Designing a minibinder against a TIGR02265 family protein

The target is a TIGR02265 family protein from Archangium, or possibly one domain of it.

Target sequence: MPERLVYEHTVEGLFVRGLARRISPAVKQQLRQAGLDLDCKLLPAYSFDTWARCVSIAADALYPNELQSVAYQWLGARMVEGYRETFTGRLMFRVLQLLGPQRLVARTEQNFRSGNNYTEVRHTDLAANVVELCVNEPGPTRYVVQGAMLETLRAARPGDMGVRVDLIDFTAESVTFRVSWTEGA

Starting binder sequence: SEKLEELKAVLRILKRIFERRLEEVEESSRNNDDDDDKRDDEIKYEEYEVQYDYPVDILEEYQGE

All structures and binding effects described here come from computation, and none has been measured.

Is p.Val10Ile together with p.Glu46Ala favourable or unfavourable for binding? The prediction is favourable. The starting design has no reliable placement on the target, whereas this mutant settles with Ile10, in the binder's first helix, against the target's Leu91, Arg94 and Val95. Isoleucine is one carbon larger than valine and may fill this greasy patch better. Ala46, in the second helix, makes no lasting contact, but since the replacements arrive together, neither can take the credit alone. Both are carried forward in the incumbent, the best design so far.

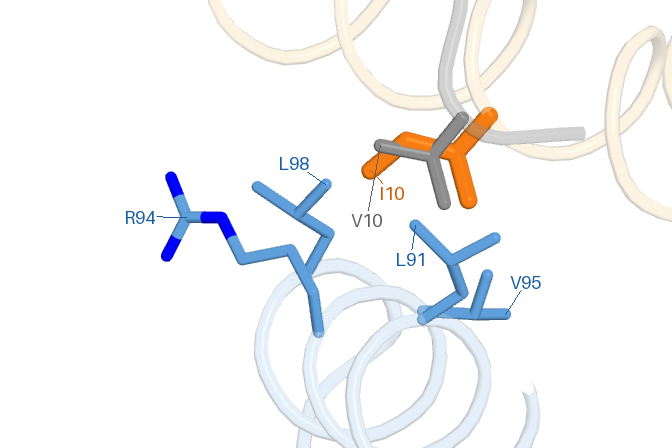
The binder's p.Val10Ile, with the old side chain in gray, the new one in orange, and the target's Leu91, Arg94, Val95 and Leu98 in blue. These views use one predicted model apiece and draw its polar contacts as dashes; some don't hold up in repeat predictions, and the text doesn't count them.

Where does the p.Val50Leu mutant land relative to the incumbent? It is predicted to be on par. Position 50 lies in the binder's second helix, and neither valine nor the longer leucine keeps hold of the target there. The extra hydrophobic bulk seems to find no use, and valine stays.

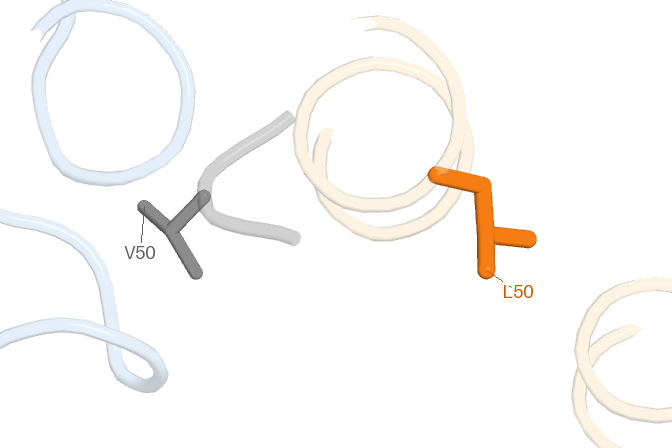
The p.Val50Leu replacement, with the old binder superposed on the new pose and no target residue near enough to draw.

Does a mutant carrying p.Lys3Val and p.Leu7Lys outperform the incumbent at binding? No, it is predicted to underperform by a wide margin. In the incumbent's first helix, Lys3 rests on the target's Leu98, and Leu7 on Val95 and Leu98. The mutant no longer docks convincingly. A charged lysine is a poor substitute for leucine on a nonpolar surface, and valine has less reach than lysine, so either change could contribute. Neither is kept.

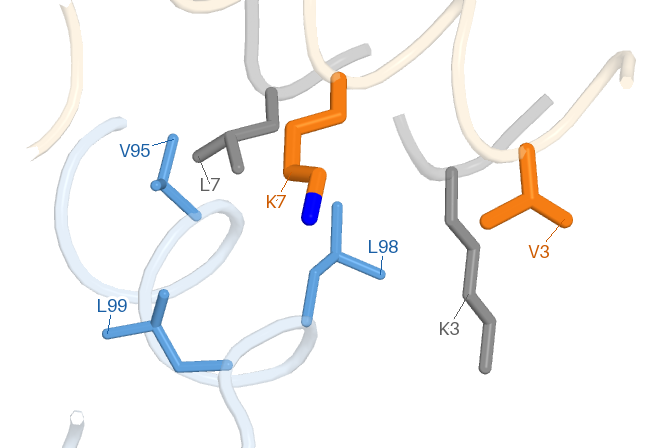
The p.Leu7Lys and p.Lys3Val replacements beside the target's Val95, Leu98 and Leu99.

What do p.Leu11Lys and p.Ile43Phe do to complex formation? It is predicted to be strongly disfavoured. The binder's Leu11, one helical turn beyond Leu7, lies against the target's Val95, while Ile43 in the second helix has no persistent contact at this stage. With both replaced, the binder's position becomes uncertain. Putting a charge against Val95 is a plausible cause, though the bulky phenylalanine cannot be cleared. The incumbent stands.

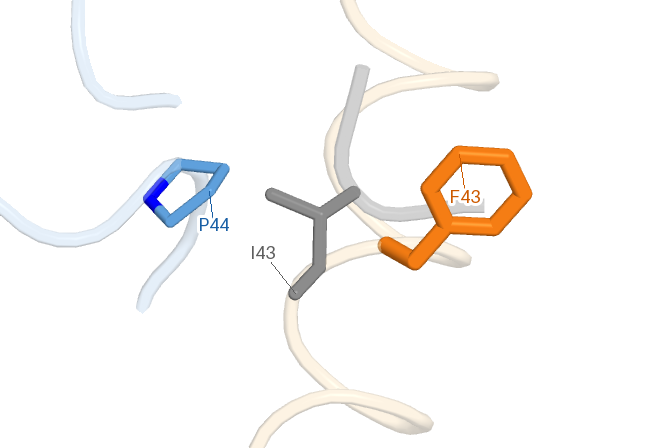
The p.Ile43Phe replacement near the target's Pro44.

What is the expected effect of p.Lys3Phe with p.Ile43Leu? The pair is expected to diminish binding. The mutant has no dependable pose in which to find a successor to the contact between the binder's Lys3 and the target's Leu98. Phenylalanine might seem a natural partner for leucine, and the change at position 43 only moves a branch in the side chain, so the contacts offer no clear explanation. Both are dropped.

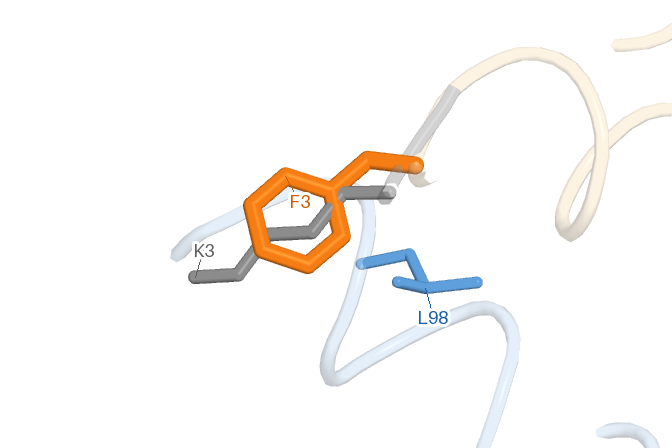
The p.Lys3Phe replacement beside the target's Leu98.

Would p.Ile10Trp with p.Glu47Val leave the binder holding the target any differently? Yes, much more weakly, according to the prediction. The binder's Ile10 fits against the target's Leu91, Arg94 and Val95, and the mutant loses any well-defined placement. Tryptophan may be too large for that site. Glu47 has no stable contact in the incumbent, but valine is less suited to a helix and could also do harm. Neither replacement survives.

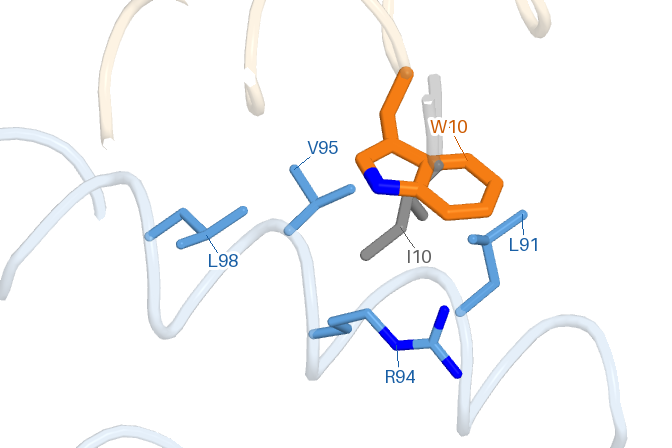
The p.Ile10Trp replacement among the target's Leu91, Arg94, Val95 and Leu98.

Is p.Val50Ala favourable or unfavourable for binding? It is predicted to be strongly favourable. Val50 has no lasting contact, and Ala50 only grazes the target's Arg113 and Ser114, but the binder shifts its pose. Along its second helix, Asp40 now meets the target's Pro44, Ile43 meets Tyr7, and Lys44 forms a salt bridge with Glu8. In exchange, the binder's Ile13, Tyr52 and Pro55 leave the target's Leu91, Ser114 and Met92, respectively.

Since leucine made no appreciable difference here, a reasonable inference is that a side chain smaller than valine lets the helix settle in a way the larger ones do not. Alanine also favours helical structure. This mutant becomes the incumbent.

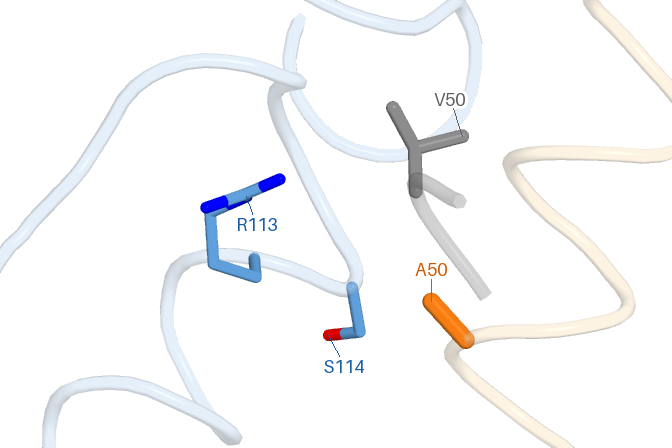
The p.Val50Ala replacement near the target's Arg113 and Ser114, with the old binder superposed on the new pose.

Where does the mutant with p.Lys3Arg and p.Glu23Ala land relative to the new incumbent? Far below it in predicted binding. Arg3 leans on the target's Leu98 just as lysine does, and position 23, later in the first helix, has no steady contact in either form. The target's Arg107 trades its salt bridge with the binder's Glu61 for one with Asp57. These modest changes do not account for so large a drop, and the pair is discarded.

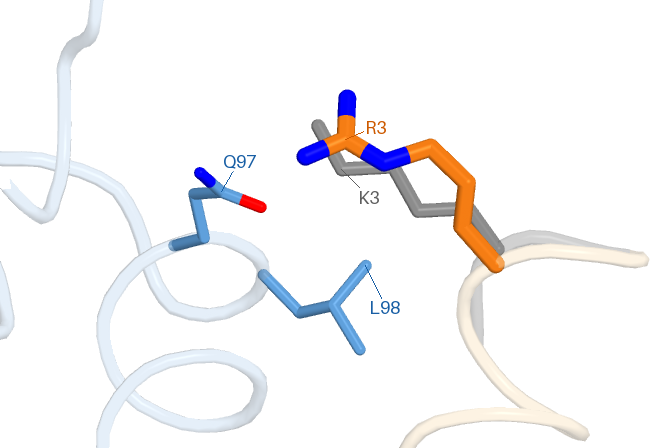
The p.Lys3Arg replacement beside the target's Gln97 and Leu98.

Does the p.Leu7Gln mutant outperform the incumbent? No, its predicted binding is far poorer. The binder's Leu7 covers the target's Val95 and Leu98, and with glutamine there no trustworthy pose emerges. This time the replacement stands alone. Glutamine is close to leucine in size but ends in a polar amide, which suggests that the site needs a nonpolar side chain and fits the earlier result with lysine. Leucine stays.

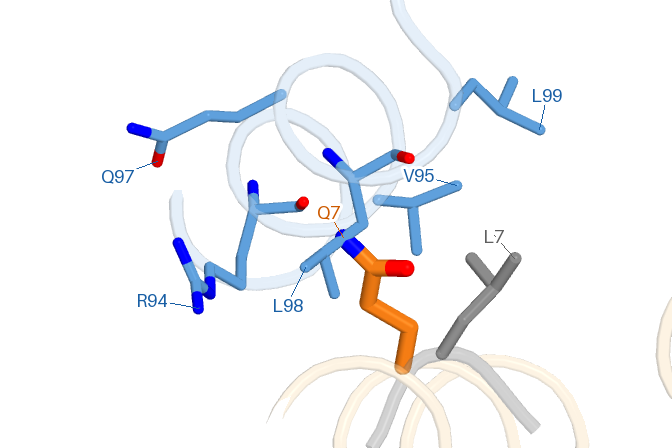
The p.Leu7Gln mutant superposed on the earlier pose, with the target's Arg94, Val95, Gln97, Leu98 and Leu99.

How does p.Tyr54Phe affect complex formation? It is predicted to leave it essentially unaffected. Tyr54, in the binder's second helix, nestles against the target's Met92, Arg107, Gln110 and Asn111, and hydrogen-bonds to Asn111. Phenylalanine keeps the packing and gives up the bond, while the binder's Phe18 gains contact with Met92. The ring therefore seems to matter more than its hydroxyl. With nothing gained overall, tyrosine is retained.

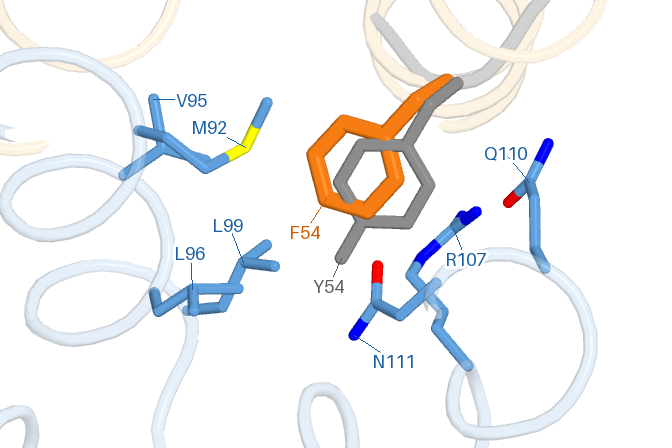
The p.Tyr54Phe replacement amid the target's Met92, Val95, Leu96, Leu99, Arg107, Gln110 and Asn111.

What is the expected effect of p.Lys3Arg with p.Asn31Arg? They are expected to diminish binding sharply. Arg3 preserves the contact with the target's Leu98, and position 31, at the far end of the first helix, engages the target neither before nor after. Elsewhere, the binder's Ile13 regains the target's Leu91 and Asp57 pairs with Arg107, but Phe18, Asp40 and Ile43 come away from the target's Thr88, Pro44 and Tyr7. The last two contacts arrived with Ala50, so their loss may matter, though which replacement causes it is unclear. Neither is adopted.

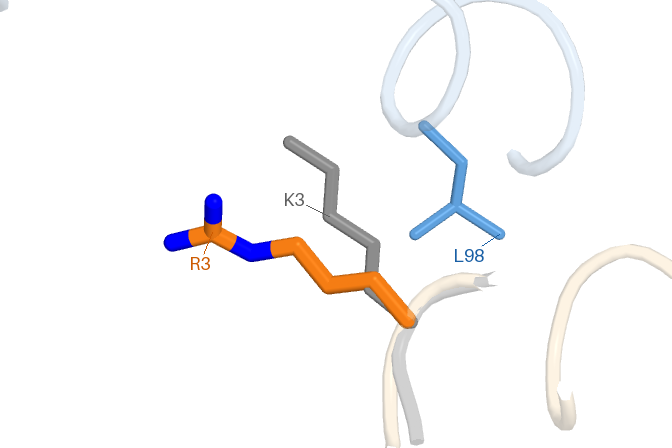
The p.Lys3Arg replacement next to the target's Leu98.

Would p.Lys3Arg combined with p.Tyr54Phe change how the binder holds the target? No, predicted binding is essentially the same. Arg3 still touches the target's Leu98, and Phe54 keeps the tyrosine's neighbours without the hydrogen bond to Asn111. The binder's Leu7 and Phe18 add contacts with the target's Leu99 and Met92. Arginine at position 3 is thus tolerable in this setting, which cautions against blaming it alone for the earlier drops. The incumbent is unchanged.

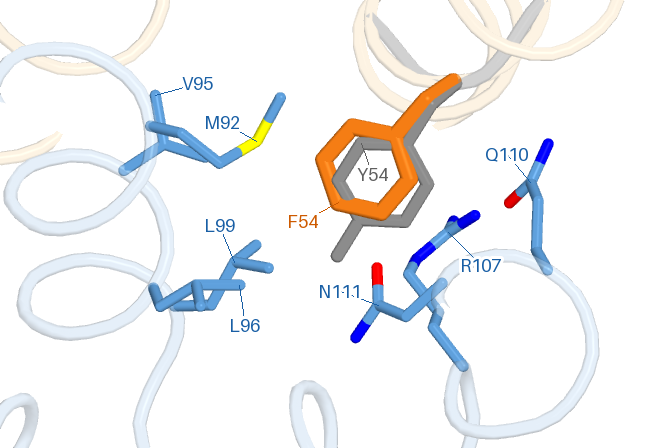
The p.Tyr54Phe replacement with the target's Met92, Val95, Leu96, Leu99, Arg107, Gln110 and Asn111.

Is p.Tyr54Phe with p.Glu65Gln favourable or unfavourable for binding? Neither; it looks neutral in the prediction. Phe54 again keeps the packing and lacks the bond to the target's Asn111, and the binder's Asp53 gains a backbone hydrogen bond with the target's Gln110. Position 65, the binder's last residue, has no regular partner whether charged or neutral. The pair is not taken up.

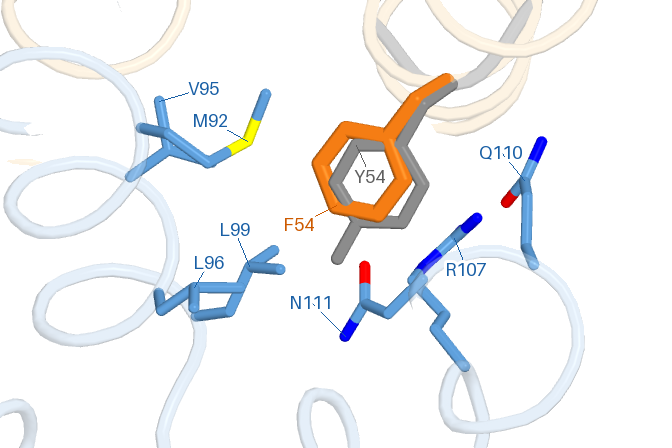
The p.Tyr54Phe replacement surrounded by the target's Met92, Val95, Leu96, Leu99, Arg107, Gln110 and Asn111.

Where does the p.Asp33Ser mutant land relative to the incumbent? The two are predicted to be level. Position 33 sits in the loop between the binder's helices, where neither residue engages the target, so removing the charge presumably matters little. Aspartate remains.

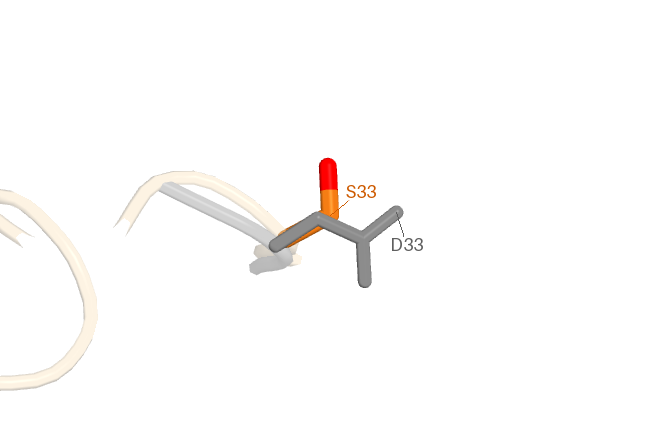
The p.Asp33Ser replacement, with no target residue close enough to show.

Does the p.Leu22Ile mutant outperform the incumbent? No, they are predicted to perform alike. This first-helix position makes no sustained contact with either side chain, and the swap preserves size and hydrophobicity. Leucine is kept.

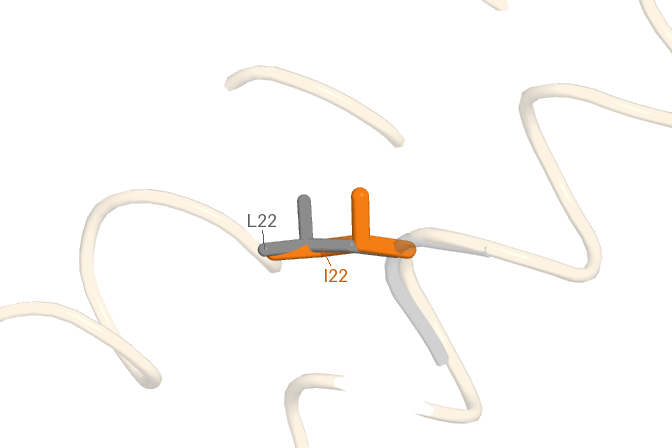
The p.Leu22Ile replacement, with no target residue within drawing distance.

What does p.Glu49Ser do to complex formation? It is predicted to make no real difference. Neither residue at this second-helix position holds on to the target. The binder's Lys44 loses its salt bridge with the target's Glu8 and comes near the like-charged Lys41, while the binder's Leu7 picks up the target's Leu99. These changes may offset each other, or the salt bridge may contribute little. Glutamate stays.

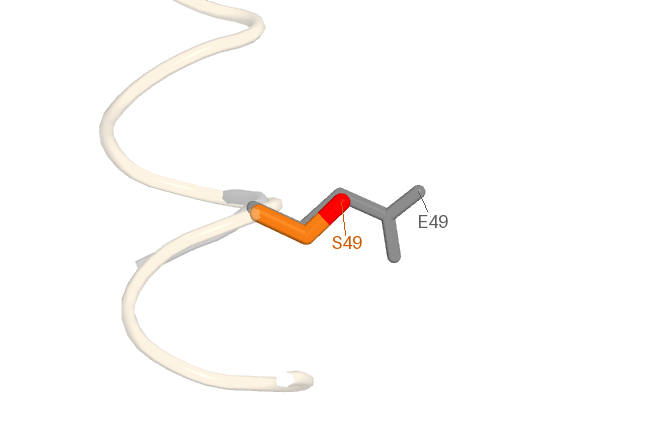
The p.Glu49Ser replacement, with no target residue nearby to display.

What is the expected effect of p.Lys3Val with p.Ile58Asp? A large loss of binding is expected. In the incumbent, Lys3 touches the target's Leu98, and Ile58, in the second helix, lies against Leu99 and Arg107. The mutant cannot be placed with confidence. Although aspartate could in principle pair with arginine, it removes hydrophobic cover from Leu99, which may be costly. Val3 is never tested alone and could share the blame. Both are set aside.

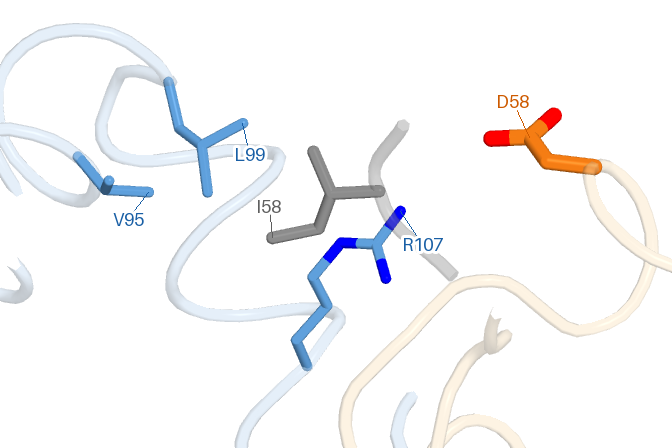
The p.Ile58Asp mutant superposed on the earlier pose, with the target's Val95, Leu99 and Arg107.

The best design overall carries p.Val10Ile, p.Glu46Ala and p.Val50Ala. It is predicted to bind far better than the start, with a confidently modelled interface.

Final binder sequence: SEKLEELKAILRILKRIFERRLEEVEESSRNNDDDDDKRDDEIKYAEYEAQYDYPVDILEEYQGE

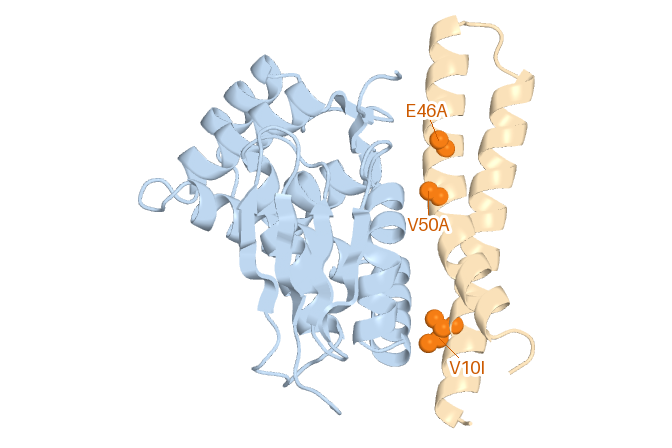
The final complex, with the target in pale blue, the binder in pale orange and the side chains that differ from the start as orange spheres.

For this target, the predictions favour a nonpolar stripe on the binder's first helix. Leu7, Ile10, Leu11 and Leu14 cover the target's Leu91, Met92, Val95 and Leu98, while Ile17 and Phe18 extend the stripe to Phe87 and Thr88. At its edges, the binder's Lys3 rests on the target's Leu98, Glu6 pairs with Arg94, and Arg21 hydrogen-bonds to Thr88.

On the second helix, the predictions favour a small alanine at position 50 and accept either tyrosine or phenylalanine at 54. The binder's Ile58 and Tyr62 cover the target's Leu99, with Asp57, Glu61 and Tyr62 making polar contacts to Gln110, Arg107 and Arg103. Earlier in that helix, Asp40, Ile43, Lys44 and Glu47 meet the target around Tyr7, Glu8 and Pro44. Many of these roles rest on modelled contacts alone.

The clearest thing to avoid is a polar side chain at binder position 7. Charge at 11 or 58, tryptophan at 10, and valine or phenylalanine at 3 are also suspect, though each appears only alongside another replacement. The changes tried at 22, 33, 49 and 65 bring no predicted gain.